The target is a response regulator transcription factor from an unclassified Sphingomonas, possibly a single domain of it: MAEFPERTVILIVEDEPFIRMAAVDLLAAEGRVILEAGNAEEALEVIAAEERIDLLFTDINMPGELDGLDLAGIAYRQQPDVKLIVTSGANKLADDEVPDHGLFISKPYSPHELTTLVAAKLGAPS

The starting binder is a nanobody (VHH) of 120 residues: EVQLAESGGGLVEPGGSLRLSCAASGRILFIVNMGWGRQAPGKQRELVATIKRDGNTNYVDSVKGRFTISRDNAKNTVYLQMNSLKPEDTAVYYCNALLVSPDLGLVNSWGQGTQVTVSS

Structure prediction before any mutation:
């Protein structure tokens, strides 16, 4: 059976609806499927339902029992080739503090910063 | 290891009621969702009811208004109250949980099932 090329699947996890919508708008492009979650628990439902997530973009600080670093770690364990970008307004992290070569971006981030980082991460080999 | 243990199945007449329960045990960090699926003879398993950690529920149309799912997060237990049972509800009912295990990560787990038989 032949397999068709799959679209790039990006999961955006952000509890603030306007910030989430802005990220969705910036990252929407031909060949991309953008999925959304408002907290880590919703994100885990999405991860479990999808065969593959190519990039997880998540806020660190979110309401609930799990934060964005917990989420990133679980996603990486489930799918080690997932690309990870974490963001926060409260603290800065070095890129090596994100699971397996994930990247950190501070809030507020510009449209250019976000789109450039995402393009770089999606272009990188696993 | 995570285990799901169902109970409460049995034989009941049409129009009757049963209450299923399922407890999750083992090394569990966090349970995201719990639910119930069923498999009638010769058919594929279908998920019939789910409940999120926040209490939000979802049901398939064939059981809406008759079945009620609930959960006790402190006990890692899910329940299914089945009222107005019909012969087409006859199936093995399986407990389901989406959970995070410290040993296995994100796991979609199923129990061994409990038989529900509705016949006159």
């Amino acid at each position: 059976m032949a397999e068709f090329p799959e679209r790039t699947v990006i999961l955006i996890v952000e509890d603030e609806p306007f910030i989430r919508m802005a990220a969705v708008d910036l990252l929407a492009a031909e060949g991309r499927v953008i999925l959304e979650a408002g907290n880590a628990e919703e994100a885990l439902e999405v991860i479990a339902a999808e065969e593959r997530i190519d990039l997880l973009f998540t806020d660190i600080n979110m309401p609930g029992e799990l934060d964005g670093l917990d989420l990133a770690g679980i996603a990486y364990r489930q799918q080690p080739d997932v690309k990870l970008i974490v963001t926060s307004g409260a603290n800065k992290l070095a890129d090596d503090e994100v699971p397996d070569h994930g990247l950190f971006i501070s809030k507020p981030y510009s449209p250019h910063e976000l789109t450039t980082l995402v393009a770089a991460k999606l272009g990188a080999p696993s | 290891e995570v285990q799901l243990a169902e109970s409460g199945g049995g034989l009941v007449e049409p129009g009757g009621s049963l209450r299923l329960s399922c407890a999750a045990s083992g090394r569990i960090l966090f349970i995201v969702n719990m639910g119930w699926g069923r498999q009638a003879p010769g058919k594929q398993r279908e998920l019939v009811a789910t409940i999120k950690r926040d209490g939000n529920t979802n049901y398939v149309d064939s059981v809406k208004g008759r079945f009620t799912i609930s959960r006790d997060n402190a006990k890692n237990t899910v329940y299914l109250q089945m009222n107005s049972l019909k012969p087409e509800d006859t199936a093995v009912y399986y407990c389901n949980a989406l959970l995070v295990s410290p040993d296995l990560g994100l796991v979609n787990s199923w129990g061994q099932g409990t038989q529900v038989t509705v016949s006159s």

The site on the target is mostly helical, with Glu41, Leu44, Glu45, Ile47 and Ala48 in one stretch and Asp70, Ile74, Arg77 and Gln78 in another. A loop contributes Glu65 and Leu66. In the starting design, the binder's CDR1 and CDR2 lie against the glutamates, while CDR3 reaches across the aliphatic residues to Arg77. Residues are numbered sequentially along each chain, without an antibody numbering scheme. No experiment stands behind these structures or binding outcomes; all are predictions.

The first variant changes phenylalanine 30 to leucine in CDR1 and leucine 106 to threonine in CDR3, and predicted binding is far weaker than for the starting design. Phe30 originally rests against the target's Glu41, Glu65 and Leu66, and Leu106 against its Leu44, Ile47 and Ala48. The variant has no reliable modelled position on the target. Both new side chains are smaller and threonine is more polar, so lost packing is a plausible cause, at either position. Neither substitution is kept.

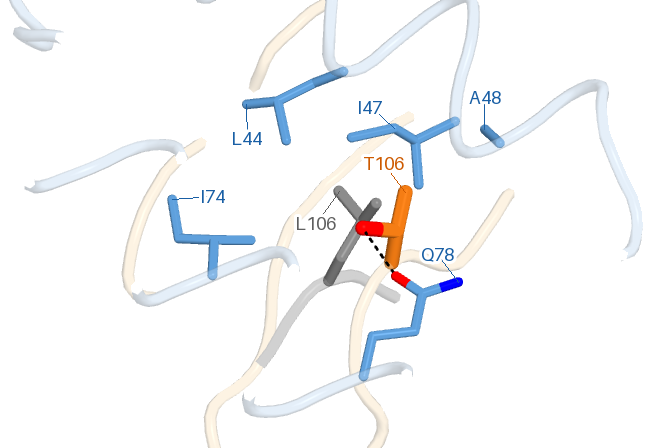
Leucine 106 to threonine, with the old side chain in gray, the new one in orange, and the target's Leu44, Ile47, Ala48, Ile74 and Gln78 in blue. In every panel, a dashed line is a polar contact in that particular model; some don't hold up in repeat predictions, and the text doesn't count them.

With arginine 53 to asparagine in CDR2 and proline 102 to tyrosine in CDR3, predicted affinity is about the same. Arg53 forms a salt bridge with the target's Glu65, whereas Asn53 only grazes that residue and Glu41. The binder's Asn33 also stops packing against the target's Glu45. Tyr102 retains proline's hydrogen bond to the target's Arg77, which is made through the backbone. The salt bridge may be dispensable, although the substitutions could offset each other. The starting design stays.

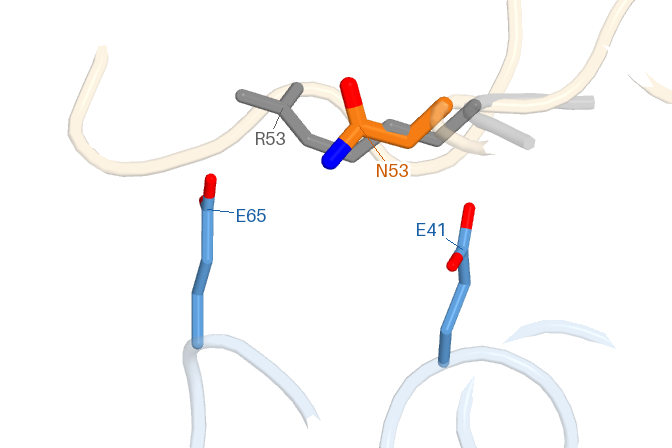
Arginine 53 to asparagine, beside the target's Glu41 and Glu65.

Proline 102 to glutamine and leucine 104 to methionine, both in CDR3, give a variant that is more likely to bind, by the model. Gln102 keeps the backbone hydrogen bond to the target's Arg77. Leu104 only brushes that arginine, and Met104 brushes both it and the neighboring Gln78. Such small differences do not explain the gain, and neither substitution can be credited alone. Both are carried forward in the best design so far.

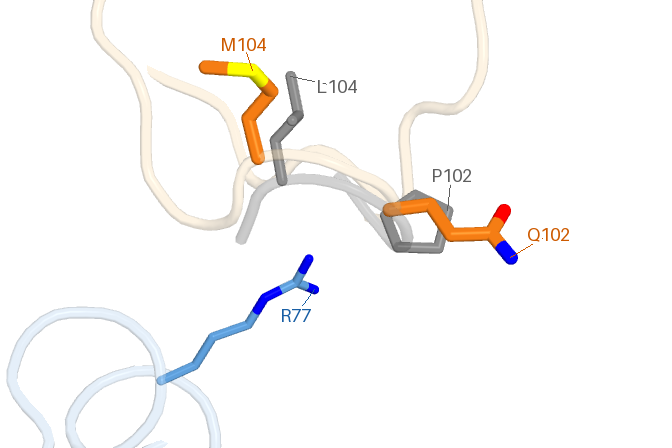
Proline 102 to glutamine and leucine 104 to methionine, with the target's Arg77.

Next come phenylalanine 30 to histidine in CDR1 and glycine 105 to asparagine in CDR3. Predicted affinity increases. His30 preserves the ring's packing against the target's Glu41, Glu65 and Leu66 and adds hydrogen bonds to both glutamates. A ring that can donate hydrogen bonds plausibly suits this acidic patch better than a nonpolar one.

In CDR3, Gly105 lightly touches the target's Arg77 and Gln78, and Asn105 only the arginine. The binder's Met104 now settles against the target's Asp70 and Ile74, while the binder's Gln102 gives up its backbone hydrogen bond. The gain could come from either loop, and both substitutions join the best design so far.

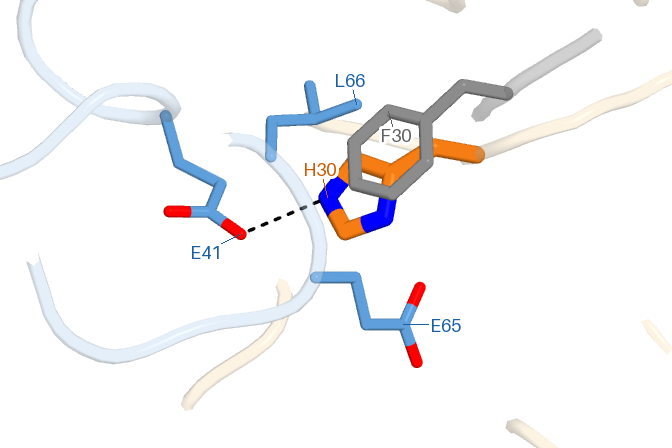
Phenylalanine 30 to histidine, among the target's Glu41, Glu65 and Leu66.

A single substitution in CDR3, leucine 98 to glycine, makes the design far inferior by the score. Leu98 lies against the target's Glu45 and Ala48, and without it the model finds no convincing complex. Glycine has no side chain to cover that part of the helix and also loosens the backbone, so the loss may reflect missing packing, a less ordered CDR3, or both. Leu98 stays.

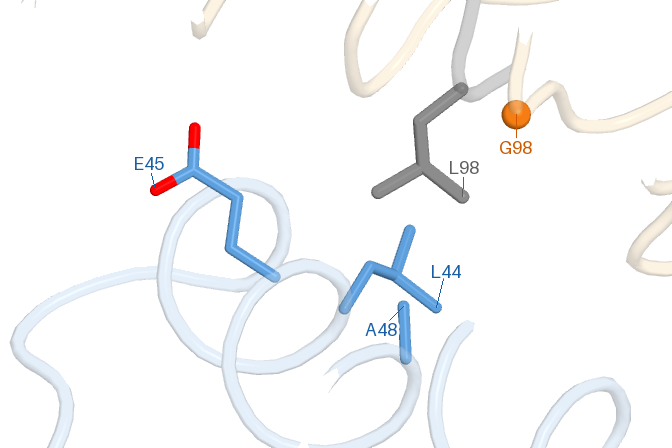
Leucine 98 to glycine, facing the target's Leu44, Glu45 and Ala48.

When asparagine 33 to tyrosine in CDR1 is paired with valine 100 to tyrosine in CDR3, predicted affinity is much lower. Asn33 packs against the target's Glu45 and hydrogen-bonds to it, and Val100 contacts the target's Ile74. The variant cannot be placed with confidence, so its contacts are unknown. Large rings may not fit where these compact side chains sit, and the pair is dropped.

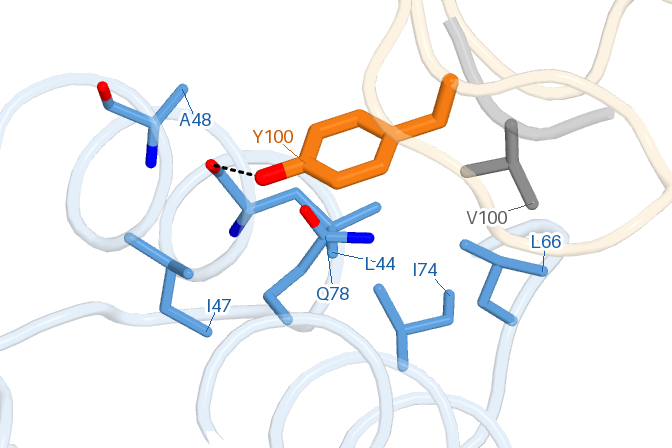
Valine 100 to tyrosine, with the target's Leu44, Ile47, Ala48, Leu66, Ile74 and Gln78.

Leucine 106 to isoleucine is tried alone in CDR3, and predicted affinity decreases sharply. Ile106 still meets the target's Leu44 and Ile47, but trades Ala48 for Ile74 and Gln78. Meanwhile the binder's Met104 loses its packing against the target's Asp70. Leucine and isoleucine have the same size and similar hydrophobicity, but isoleucine branches closer to the backbone. This suggests that the patch is sensitive to side-chain shape, and that touching more residues need not mean a better fit. Leu106 is retained.

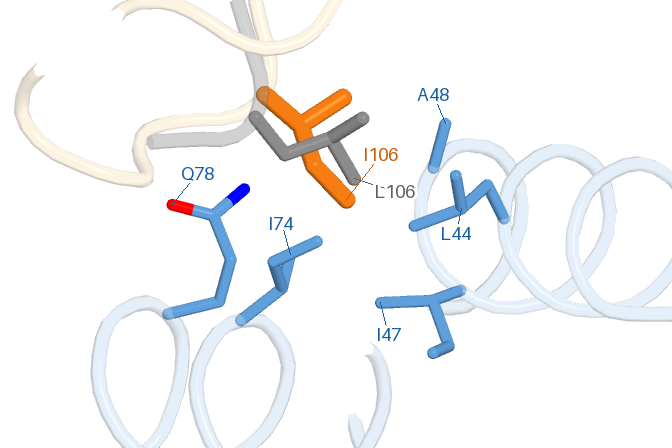
Leucine 106 to isoleucine, near the target's Leu44, Ile47, Ala48, Ile74 and Gln78.

The variant with leucine 98 to tyrosine and valine 100 to tyrosine, both in CDR3, is far less likely to bind, by the model. Leu98 covers the target's Glu45 and Ala48, and Val100 its Ile74; with the tyrosines, no dependable arrangement emerges. Crowding against the helices is a reasonable inference. Tyr100 appears in the earlier tyrosine pair too, but neither variant isolates its effect. The best design so far is unchanged.

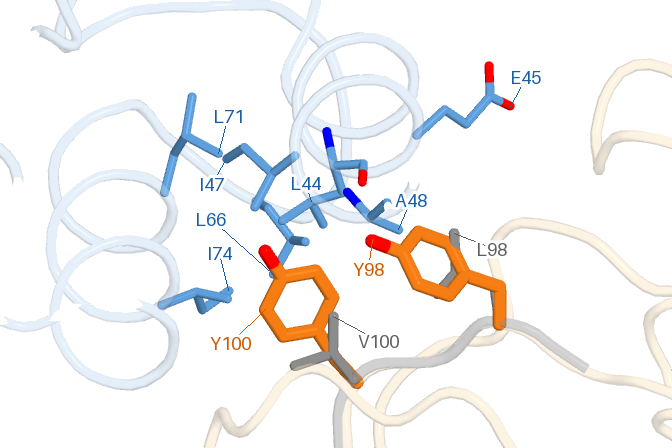
Valine 100 to tyrosine and leucine 98 to tyrosine, laid onto the earlier design's pose, with target residues including Glu45, Ala48 and Ile74.

Leucine 98 to lysine and leucine 106 to lysine are combined in CDR3. Predicted binding is much weaker. Between them, the two leucines cover the target's Leu44, Glu45, Ile47 and Ala48, and the lysine variant has no well-defined binding mode. Although the site carries several acids, this part is largely nonpolar, and burying charged groups there probably costs more than any attraction returns. Both leucines stay.

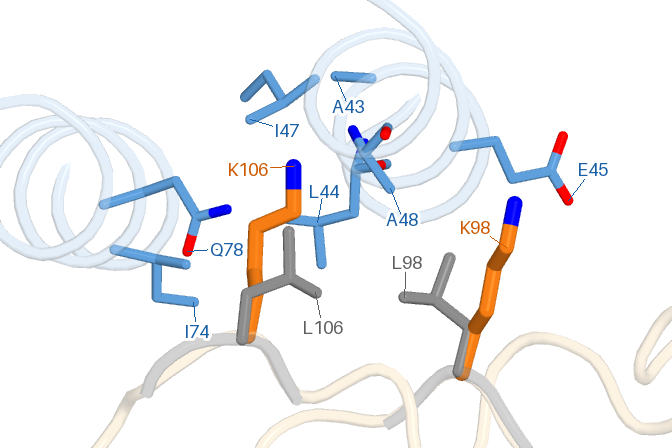
Leucine 106 to lysine and leucine 98 to lysine, overlaid on the earlier design's pose, with target residues including Leu44, Glu45, Ile47 and Ala48.

In CDR1, leucine 29 to tyrosine together with histidine 30 to phenylalanine is far inferior by the score. Leu29 only skims the target's Leu66, while His30 hydrogen-bonds to its Glu41 and Glu65. Phenylalanine cannot make those bonds, and the model does not settle on a complex. Earlier designs do dock with Phe30, however, so the bulky Tyr29 may share responsibility. Neither substitution is adopted.

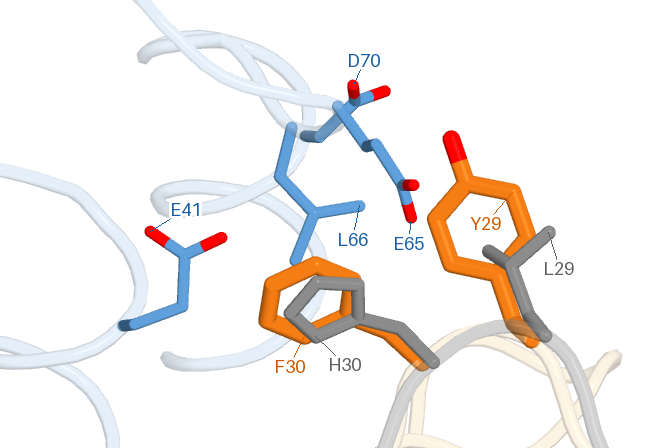
Histidine 30 to phenylalanine and leucine 29 to tyrosine, placed on the earlier design's pose, with the target's Glu41, Glu65, Leu66 and Asp70.

With valine 32 to threonine in CDR1 and leucine 106 to isoleucine in CDR3, predicted affinity is far lower. Val32 sits against the target's Glu41, Leu44 and Glu45, and Leu106 against its Leu44, Ile47 and Ala48. No trustworthy placement is found for the variant. Threonine puts a hydroxyl in place of one of valine's methyl groups, which could disturb packing, but Ile106 alone already causes a large predicted loss, so the effect of Thr32 is unresolved. Both are discarded.

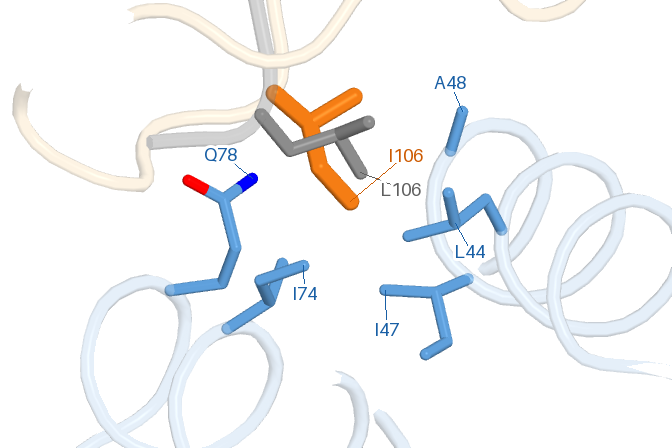
Leucine 106 to isoleucine, shown with the target's Leu44, Ile47, Ala48, Ile74 and Gln78.

Leucine 29 to valine in CDR1 accompanies methionine 104 to glutamine in CDR3, and predicted binding is weaker. Val29 loses leucine's faint contact with the target's Leu66. Where Met104 packs against the target's Asp70 and Ile74, Gln104 merely grazes its Ile74 and Arg77. Glutamine is about as long as methionine, but its polar amide is probably a poorer partner for an isoleucine. A contribution from position 29 cannot be excluded, and the variant is set aside.

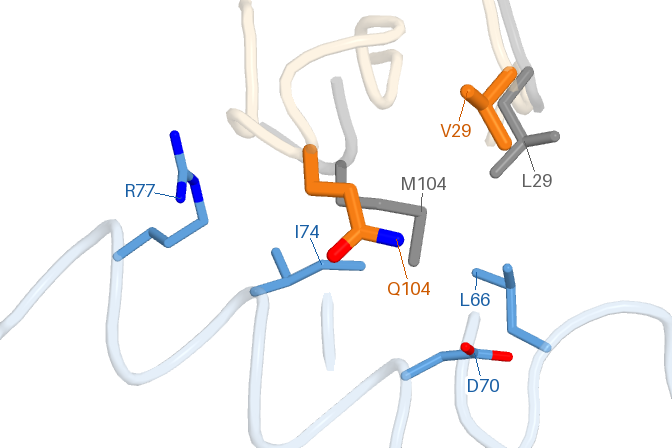
Methionine 104 to glutamine and leucine 29 to valine, with the target's Leu66, Asp70, Ile74 and Arg77.

Serine 101 to aspartate is tried alone in CDR3, and predicted affinity is higher. Neither residue makes a lasting contact with the target, and the only other difference is that the binder's Asn33 no longer packs against the target's Glu45, though their hydrogen bond remains. The contacts do not explain the gain; an effect on the shape of the loop is one possibility. Asp101 becomes part of the best design so far.

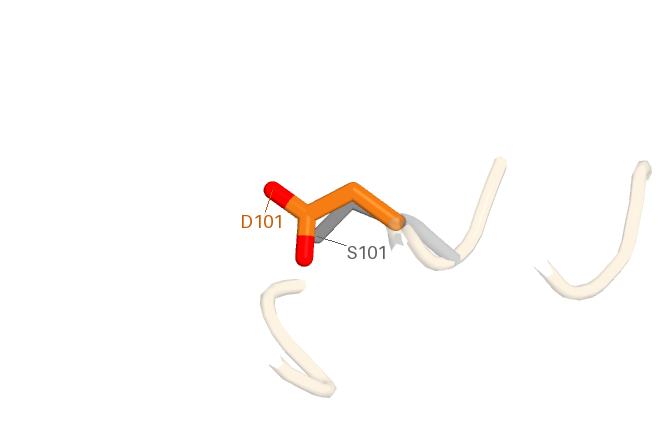
Serine 101 to aspartate, with no target residue close enough to be drawn.

Histidine 30 to serine in CDR1, with leucine 106 to tyrosine in CDR3, leaves the nanobody much less likely to bind, by the model. Its position on the target becomes uncertain. Serine is probably too short to span the target's Glu41, Glu65 and Leu66 as His30 does, and tyrosine may be too large for leucine's place against the target's Leu44, Ile47 and Ala48. Either could account for the loss, and neither is kept.

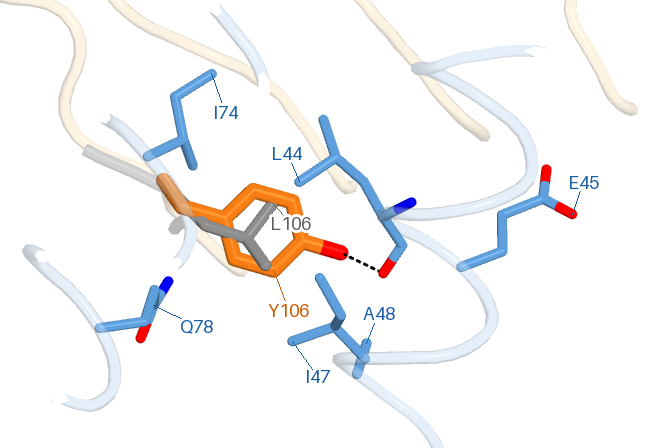
Leucine 106 to tyrosine, beside the target's Leu44, Glu45, Ile47, Ala48, Ile74 and Gln78.

The CDR2 pair of arginine 53 to serine and asparagine 56 to isoleucine is about level with the best design so far by the score. Position 53 exchanges a salt bridge with the target's Glu65 for a hydrogen bond to its Glu41. Position 56 has no consistent contact with the target as either residue. One polar contact may be standing in for another. The pair is not carried forward.

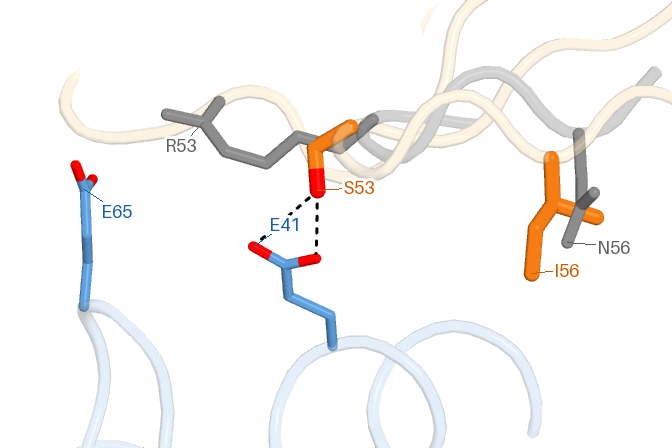
Arginine 53 to serine and asparagine 56 to isoleucine, with the target's Glu41 and Glu65.

Arginine 53 to serine on its own leaves predicted affinity essentially unchanged. Ser53 again hydrogen-bonds to the target's Glu41 in place of the bridge to Glu65, and the binder's Lys52 loses its packing against the target's Glu45. Together with the asparagine variant, this suggests that position 53 accepts several polar side chains and does not need a positive charge. Arg53 stays.

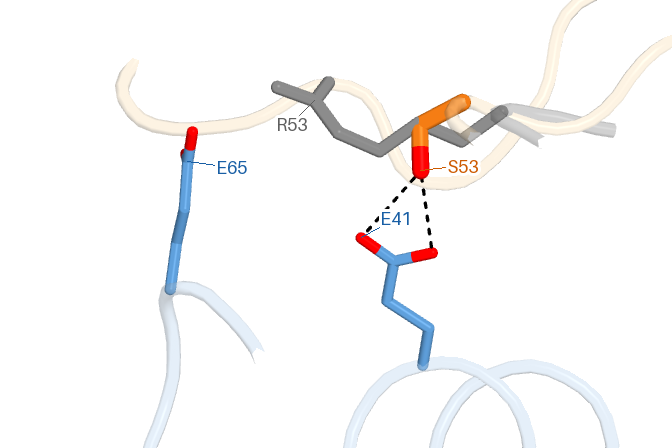
Arginine 53 to serine, near the target's Glu41 and Glu65.

After glutamine 102 to leucine in CDR3, predicted binding is much the same. Neither residue holds a steady contact with the target. Even in earlier designs this position bonds through its backbone, which fits a side chain that matters little to the interface. Gln102 is retained.

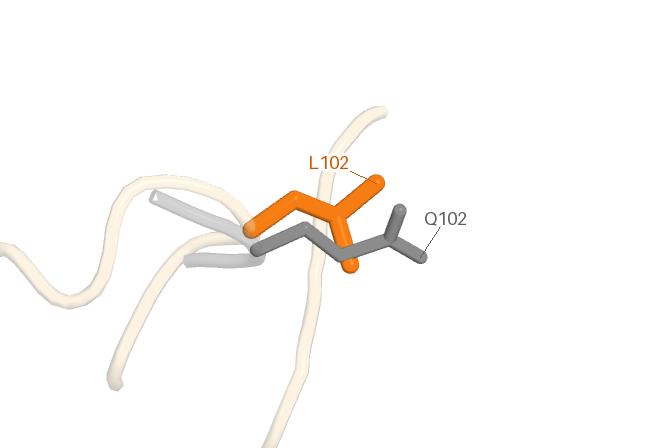
Glutamine 102 to leucine, with no target residue near enough to show.

Asparagine 105 to glutamate, also in CDR3, gives a variant about as likely to bind, by the model. Both residues only brush the target's Arg77. Glutamate could in principle pair with that arginine, but no salt bridge appears, which may be why the added charge brings no benefit. Asn105 stays.

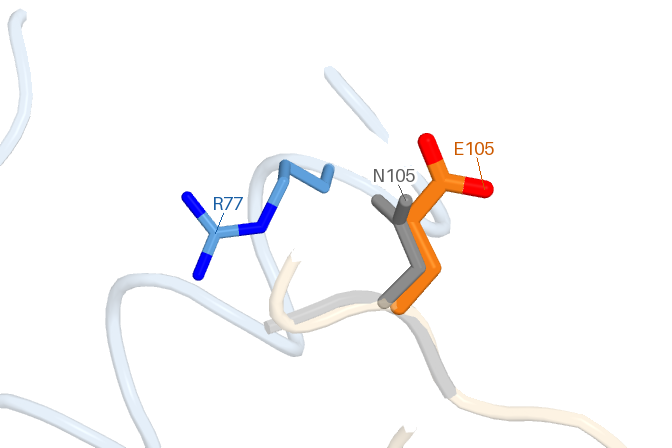
Asparagine 105 to glutamate, beside the target's Arg77.

The best design overall carries phenylalanine 30 to histidine, serine 101 to aspartate, proline 102 to glutamine, leucine 104 to methionine and glycine 105 to asparagine. Its predicted binding is far stronger than that of the starting design, and its interface is modelled with moderate confidence.

Its sequence is: EVQLAESGGGLVEPGGSLRLSCAASGRILHIVNMGWGRQAPGKQRELVATIKRDGNTNYVDSVKGRFTISRDNAKNTVYLQMNSLKPEDTAVYYCNALLVDQDMNLVNSWGQGTQVTVSS

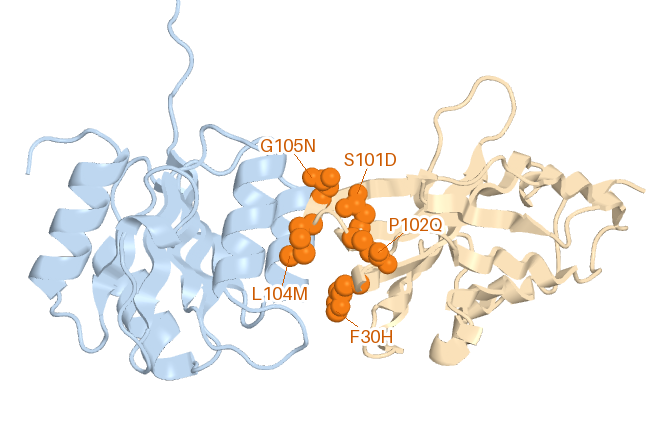
The whole final complex, with the target in pale blue, the binder in pale orange and the side chains that differ from the start as orange spheres.

Against this target, the predictions favor a closely fitted hydrophobic CDR3: Leu98 on the target's Glu45 and Ala48, Val100 on its Ile74, Leu106 on its Leu44, Ile47 and Ala48, and Met104 on its Asp70 and Ile74, with a backbone hydrogen bond to its Arg77. The evidence is firmest for the binder's two leucines, where single substitutions cause large predicted losses.

Toward the target's glutamates, the favored design is mostly polar. His30 both packs against and hydrogen-bonds to the target's Glu41 and Glu65, while Asn33 hydrogen-bonds to its Glu45 and Lys52 forms a salt bridge with the same residue. The binder's Val32 adds compact packing alongside. None of these is tested in isolation. Aspartate is favored at binder position 101 despite having no steady contact, and positions 53, 56, 102 and 105 appear to allow some variety.

The predictions argue against removing the side chain at binder position 98 or altering the branching at 106. They also disfavor the combinations that put lysines at those two positions, tyrosines in place of compact interface residues, leucine or serine at 30, or glutamine at 104.